Biochemist: The target is ribosome hibernation promoting factor from an Acidobacteriota bacterium: MTIDITGRHLELTPALREHAEEKISKLGRLVEDLDIHVTLAAEKHRYTCTIVARGRTGVHTGETTGDDLYATIHEAVDVLARRLRKNKTSRLSDRREGAPTIRRLEEAEPTTAEGGQA

The starting minibinder is: SEEILKKILEFLKQALKDVKKAIKAIKKALDKIEDEAKKSETAKKIEDYLHKIYNALQILRIVVKLAIQRVERERRRQQ

Modelled complex:
Amino acid sequence: MTIDITGRHLELTPALREHAEEKISKLGRLVEDLDIHVTLAAEKHRYTCTIVARGRTGVHTGETTGDDLYATIHEAVDVLARRLRKNKTSRLSDRREGAPTIRRLEEAEPTTAEGGQA
Amino acid sequence: SEEILKKILEFLKQALKDVKKAIKAIKKALDKIEDEAKKSETAKKIEDYLHKIYNALQILRIVVKLAIQRVERERRRQQ
């Protein structure tokens, strides 16, 4: 998984980069081999976080805007995670209906299989 | 030591509260100056500084949150 972060009219400090990477890395637990590009943009005191995830099955985008930088990043990741889980569940359902298999049907996977490790 | 990490965590949590209060205060200032900034060059310059302060505080909150997470992680490792 690759993560590329760009700031626009906002200083992408090491701490901001680390925080964004930490939140976004959780998407790799839902789908393998994602190439992720993140744009963090500021205009006055409004922030937009745009996440584009390119994977084997297509491109998925999540975008949020708000006046709280922390929450805006979190919400964009959450939107994209929900779309990735929905796509994964849909594909598993299609495979179960189309062919007999011993594989379990998974309605959805939690976004957090791991907490922080220390 | 565990006692030092506990004190540092308390200080960081207080700093987080203070940063959040500052963000709210700057947001109130931005709300109040919004109309005057459209009419006055002086008010517009003040508004621009308030935006810069707001952005800096948003980043600072993230830094403090990261510091808290790291201290909490270390405390759990020592227990």
């Amino acid at each position: 998984m690759t993560i590329d972060i760009t700031g626009r009219h906002l200083e992408l400090t090491p701490a901001l980069r680390e925080h964004a990477e930490e939140k976004i890395s959780k998407l790799g637990r839902l789908v393998e081999d994602l190439d992720i590009h993140v744009t963090l943009a500021a205009e006055k005191h409004r922030y937009t976080c745009t996440i584009v995830a390119r994977g084997r099955t297509g491109v998925h985008t999540g975008e949020t805007t708000g006046d709280d930088l922390y929450a805006t990043i979190h919400e964009a990741v959450d939107v994209l995670a929900r779309r990735l889980r929905k796509n994964k569940t849909s594909r598993l359902s299609d495979r179960r209906e189309g062919a007999p298999t011993i594989r379990r049907l998974e309605e959805a996977e939690p976004t957090t299989a791991e907490g922080g490790q220390a | 030591s565990e006692e030092i990490l506990k004190k540092i965590l308390e200080f960081l949590k207080q700093a987080l509260k203070d940063v959040k209060k500052a963000i709210k205060a700057i947001k109130k200032a931005l709300d109040k100056i919004e109309d005057e900034a459209k009419k006055s060059e002086t008010a517009k310059k003040i508004e621009d500084y308030l935006h810069k302060i707001y952005n800096a505080l948003q980043i600072l909150r993230i830094v403090v949150k990261l510091a808290i997470q790291r201290v909490e992680r270390e405390r759990r490792r020592q227990q």

Structural biologist: All the structures and binding outcomes here come from calculation rather than experiment.

Biochemist: What happens with H51E and Y54R, both in the binder's second helix?

Structural biologist: The design is predicted to bind worse. In the parent, H51 lies against the target's loop residues K44 and H45, hydrogen-bonding to H45. Y54 rests on target H45 and Y47 and hydrogen-bonds to the D67 backbone. The charged replacements only graze this patch, which may prefer rings, though their effects can't be separated.

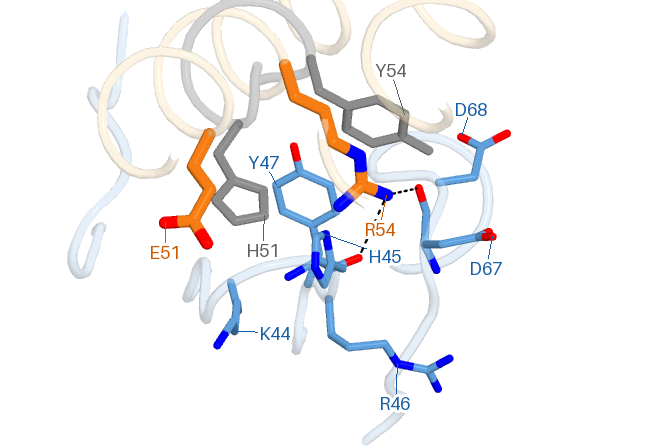
H51E and Y54R near target K44, H45, Y47 and D67, with old side chains gray, new ones orange and target residues blue. Only one of the repeated predictions is pictured each time, with dashes for its possible hydrogen bonds; only those that persist from model to model count as bonds in the text.

Biochemist: What about I62V with R77Y?

Structural biologist: Predicted binding is much weaker, with no reliable placement on the target. The parent's I62 nestles against target H19, L69 and Y70, while R77 has no lasting partner. The shorter valine might underfill that site, but either substitution could be responsible.

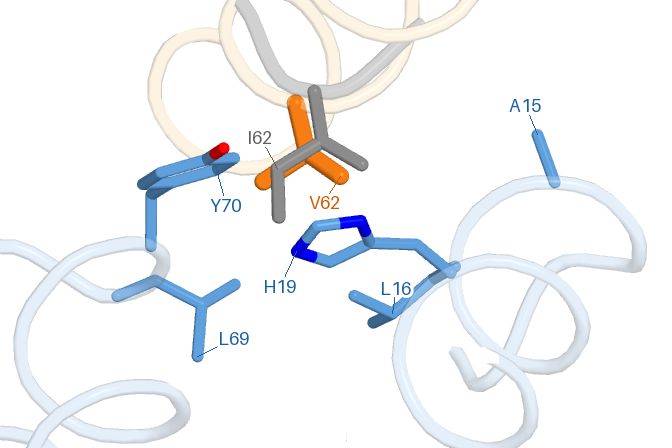
I62V beside target H19, L69 and Y70.

Biochemist: And N55F?

Structural biologist: This design is predicted to bind better and becomes the parent. Asparagine hydrogen-bonds to target Y47 and the K44 backbone. Phenylalanine gives up those bonds but reaches across L10, E11, Y47 and L69. Binder I59 also gains contact with target L16, while H51 loses its hydrogen bond. Covering this largely nonpolar patch seems to outweigh the lost polar interactions.

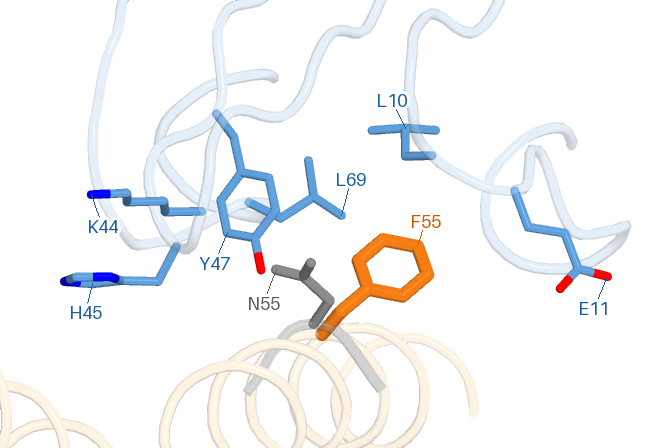
N55F among target L10, E11, Y47 and L69.

Biochemist: How do Q58K and K65Y fare together?

Structural biologist: They are predicted to bind far worse, and the complex becomes uncertain. In the parent, Q58 touches target Y47 and L69 and hydrogen-bonds to the backbone of D67 and L69, while K65 leans on target Y70. Lysine can't reproduce an amide's bonding pattern, but this pair doesn't isolate that effect.

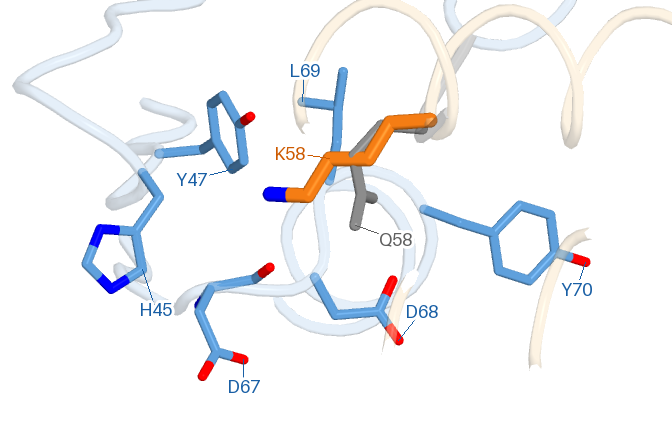
Q58K overlaid on the parent's pose, near target Y47, D67 and L69.

Biochemist: What does L66I do?

Structural biologist: Predicted binding is about the same, so the parent stays. Both isomers sit against A15 and E18 on the target's helix, which apparently tolerates the shifted branch.

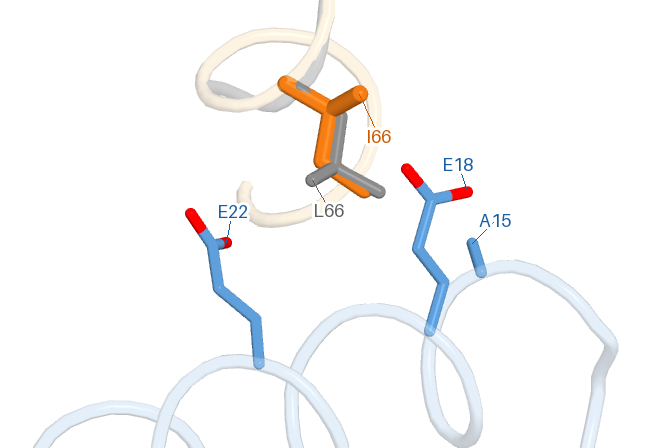
L66I next to target A15 and E18.

Biochemist: And L66Y, combined with K27G in the first helix?

Structural biologist: That design is predicted to bind much more weakly. Glycine removes K27's contact with target H45 and its salt bridge to D67. Tyrosine loses leucine's seat on A15 and merely brushes E18 and E22. The ring may be too bulky, and glycine may also loosen the helix; neither can be singled out.

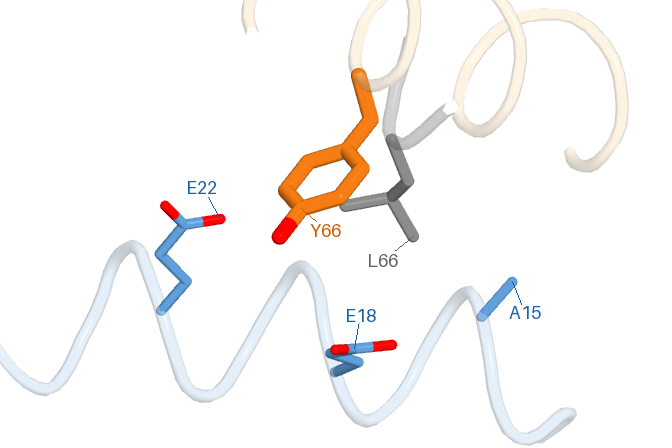
L66Y near target A15, E18 and E22.

Biochemist: What comes of Y54F with R61D?

Structural biologist: The pair is predicted to bind much more tightly and becomes the new parent. F54 keeps the ring contacts with target H45, Y47 and D67, without tyrosine's hydrogen bond, and binder I59 now reaches target T13. Surprisingly, R61's salt bridge to target D68 gives way to neighbouring negative charges. These contacts don't readily explain the gain.

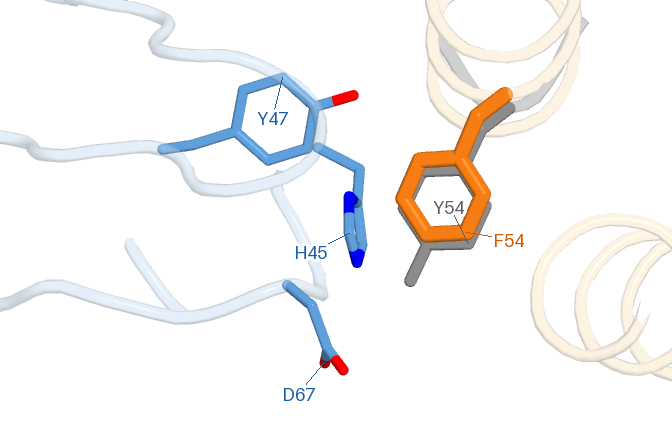
Y54F against target H45, Y47 and D67.

Biochemist: What if the binder takes F55V?

Structural biologist: It is predicted to bind far worse. Valine keeps target Y47 but falls short of L10, E11 and L69. Further along the binder helix, I59 loses target T13, I62 loses A15 and L66 loses E18. Being hydrophobic seems insufficient here without the ring's reach.

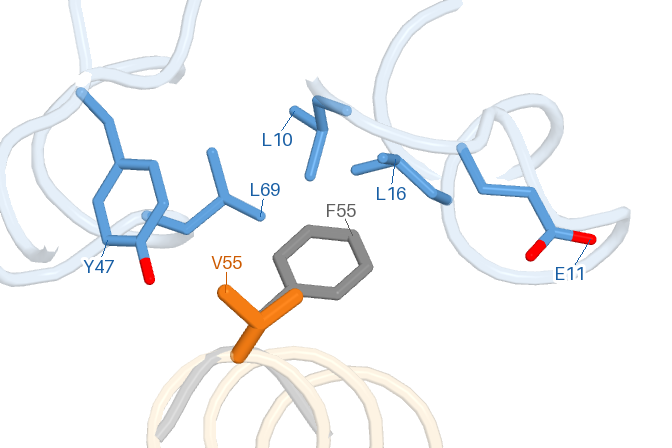
F55V with target L10, E11, Y47 and L69.

Biochemist: What about Q58K alone?

Structural biologist: The design is predicted to bind much more weakly, with no dependable binding arrangement, so this substitution is damaging by itself. Glutamine's amide can both donate and accept hydrogen bonds, which probably suits the target backbone at D67 and L69. Lysine only donates, and its charge apparently doesn't compensate, despite the acidic residues nearby.

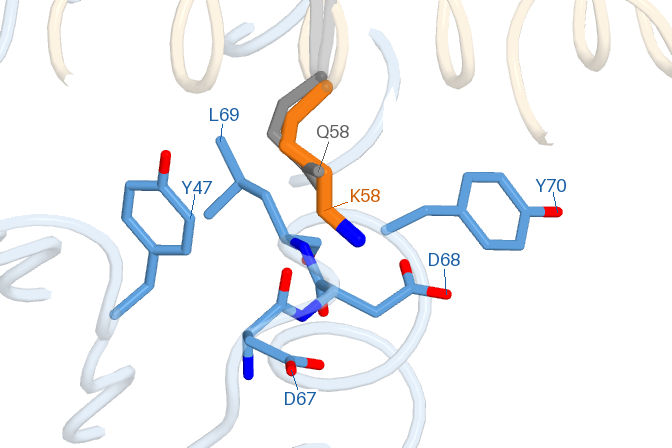
Q58K superimposed on the parent's pose, beside target D67, D68 and L69.

Biochemist: How does R70K compare?

Structural biologist: Binding is predicted to be essentially unchanged, and the parent keeps arginine. Both residues form a salt bridge with target E18, so either positive group seems to serve.

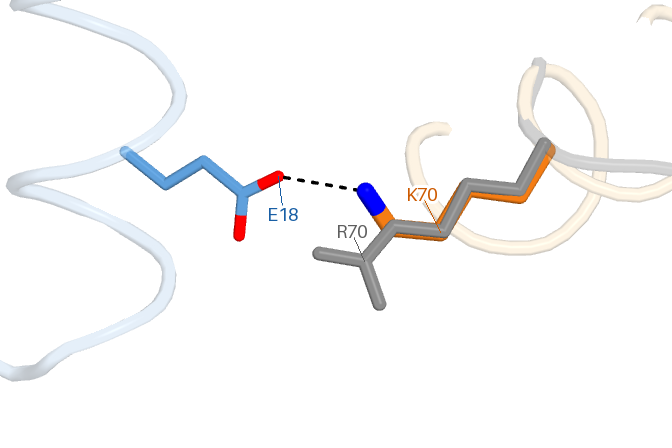
R70K facing target E18.

Biochemist: And restoring tyrosine with F54Y?

Structural biologist: It is predicted to bind about as well, so F54 stays. Tyrosine rests on target H45 and Y47 and regains its hydrogen bond to the D67 backbone, while binder Q58 loses its own bond there. Since the hydroxyl makes little difference, the earlier gain probably owes more to R61D, for reasons the contacts leave unclear.

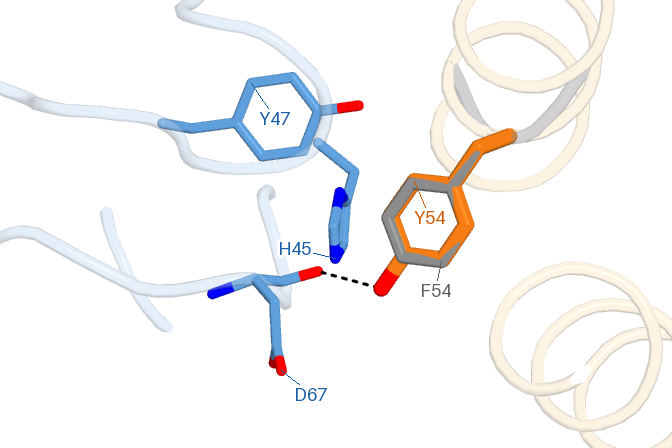
F54Y alongside target H45, Y47 and D67.

Biochemist: What happens with Q58Y and I59L?

Structural biologist: This design is predicted to bind far worse and has no trustworthy pose. The parent's Q58 holds the target backbone, and I59 fits against target T13 and L16. A bulky ring is an unlikely stand-in for the amide, though the leucine may contribute too.

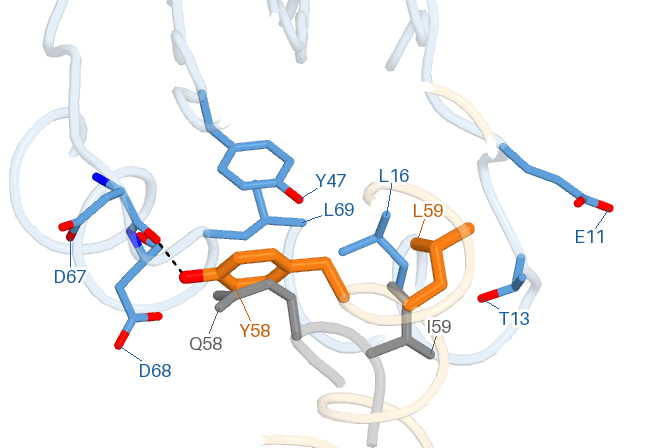
Q58Y and I59L near target T13, L16, D67 and L69.

Biochemist: And K65M?

Structural biologist: Predicted binding is much weaker, and the binder can't be placed with any certainty. K65 lies against target Y70, and methionine could in principle do likewise. Perhaps the charge matters, but the contacts don't account for so large an effect.

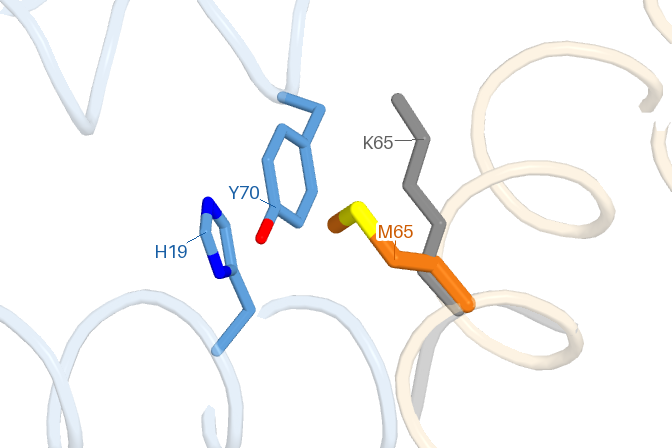
K65M laid onto the parent's pose, by target H19 and Y70.

Biochemist: What about I59K with R70M?

Structural biologist: They are predicted to bind much worse, again without a well-defined complex. I59K brings a charge to the position that meets target T13 and L16, while R70M removes the charge that pairs with target E18. Either could be costly.

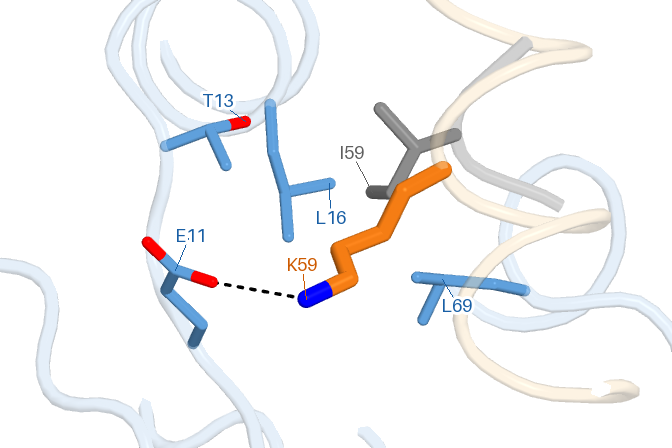
I59K near target T13 and L16.

Biochemist: What does I59L do by itself?

Structural biologist: It is predicted to bind more weakly. Leucine still meets target T13 and L16, but binder I62 loses A15, suggesting that isoleucine's shape seats the helix better. The loss is milder than with Q58Y added, which implicates the tyrosine in that pair.

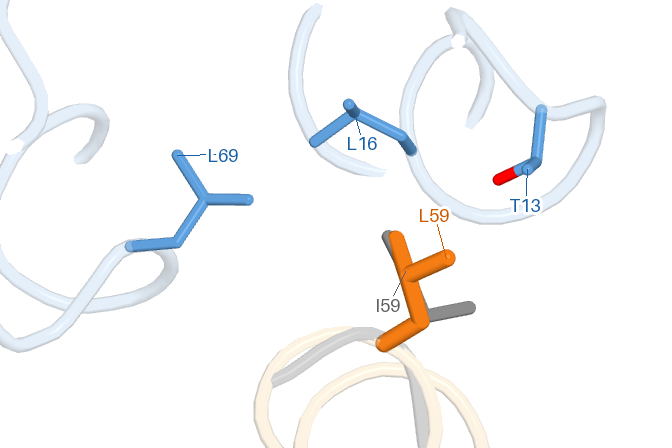
I59L against target T13 and L16.

Biochemist: And F55H with K65F?

Structural biologist: The design is predicted to bind far more weakly. Histidine hydrogen-bonds to target Y47 and the K44 backbone, as the original asparagine does, but abandons L10, E11 and L69. F65 touches target H19 as well as Y70, and binder I62 loses A15. Uncovering the nonpolar patch is a plausible cause, but K65M shows that replacing the lysine can hurt too.

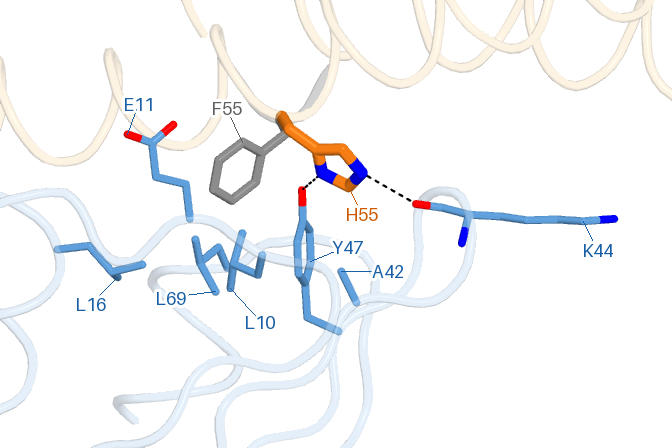
F55H among target L10, K44, Y47 and L69.

Biochemist: Which design comes out best overall?

Structural biologist: The one carrying N55F, Y54F and R61D. It has a confidently modelled interface and is predicted to bind far better than the start: SEEILKKILEFLKQALKDVKKAIKAIKKALDKIEDEAKKSETAKKIEDYLHKIFFALQILDIVVKLAIQRVERERRRQQ

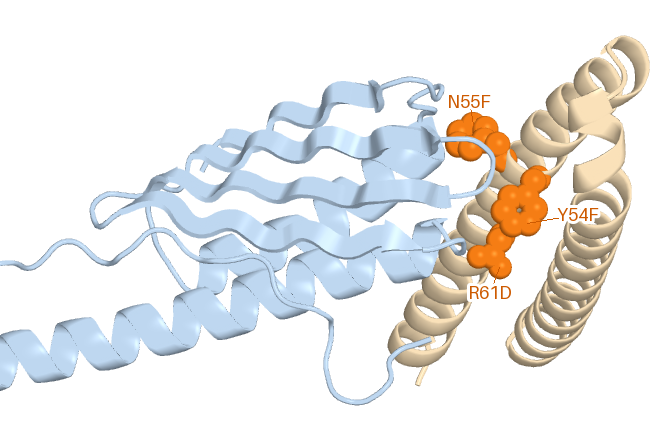
The final complex, with the target pale blue, the binder pale orange and side chains that differ from the start as orange spheres.

Biochemist: So what does this target want from a binder?

Structural biologist: The predictions favor an interface carried mainly by the second helix. Binder position 55 wants a large nonpolar ring spanning target L10, Y47 and L69. Position 58 wants glutamine for the backbone of D67 and L69, and 59 prefers isoleucine against T13 and L16. Phenylalanine or tyrosine suits 54, leucine or isoleucine suits 66, and arginine or lysine at 70 pairs with target E18. Keep K65 beside target Y70, and keep D61, although its apparent benefit is unexplained. K27, H51 and I62 are also sensible to retain, on evidence from paired substitutions only.

The predictions argue against a small or polar residue at 55, lysine or tyrosine at 58, leucine at 59 and methionine at 65. Less certainly, avoid charges at 51, 54 and 59, and a bulky ring at 66.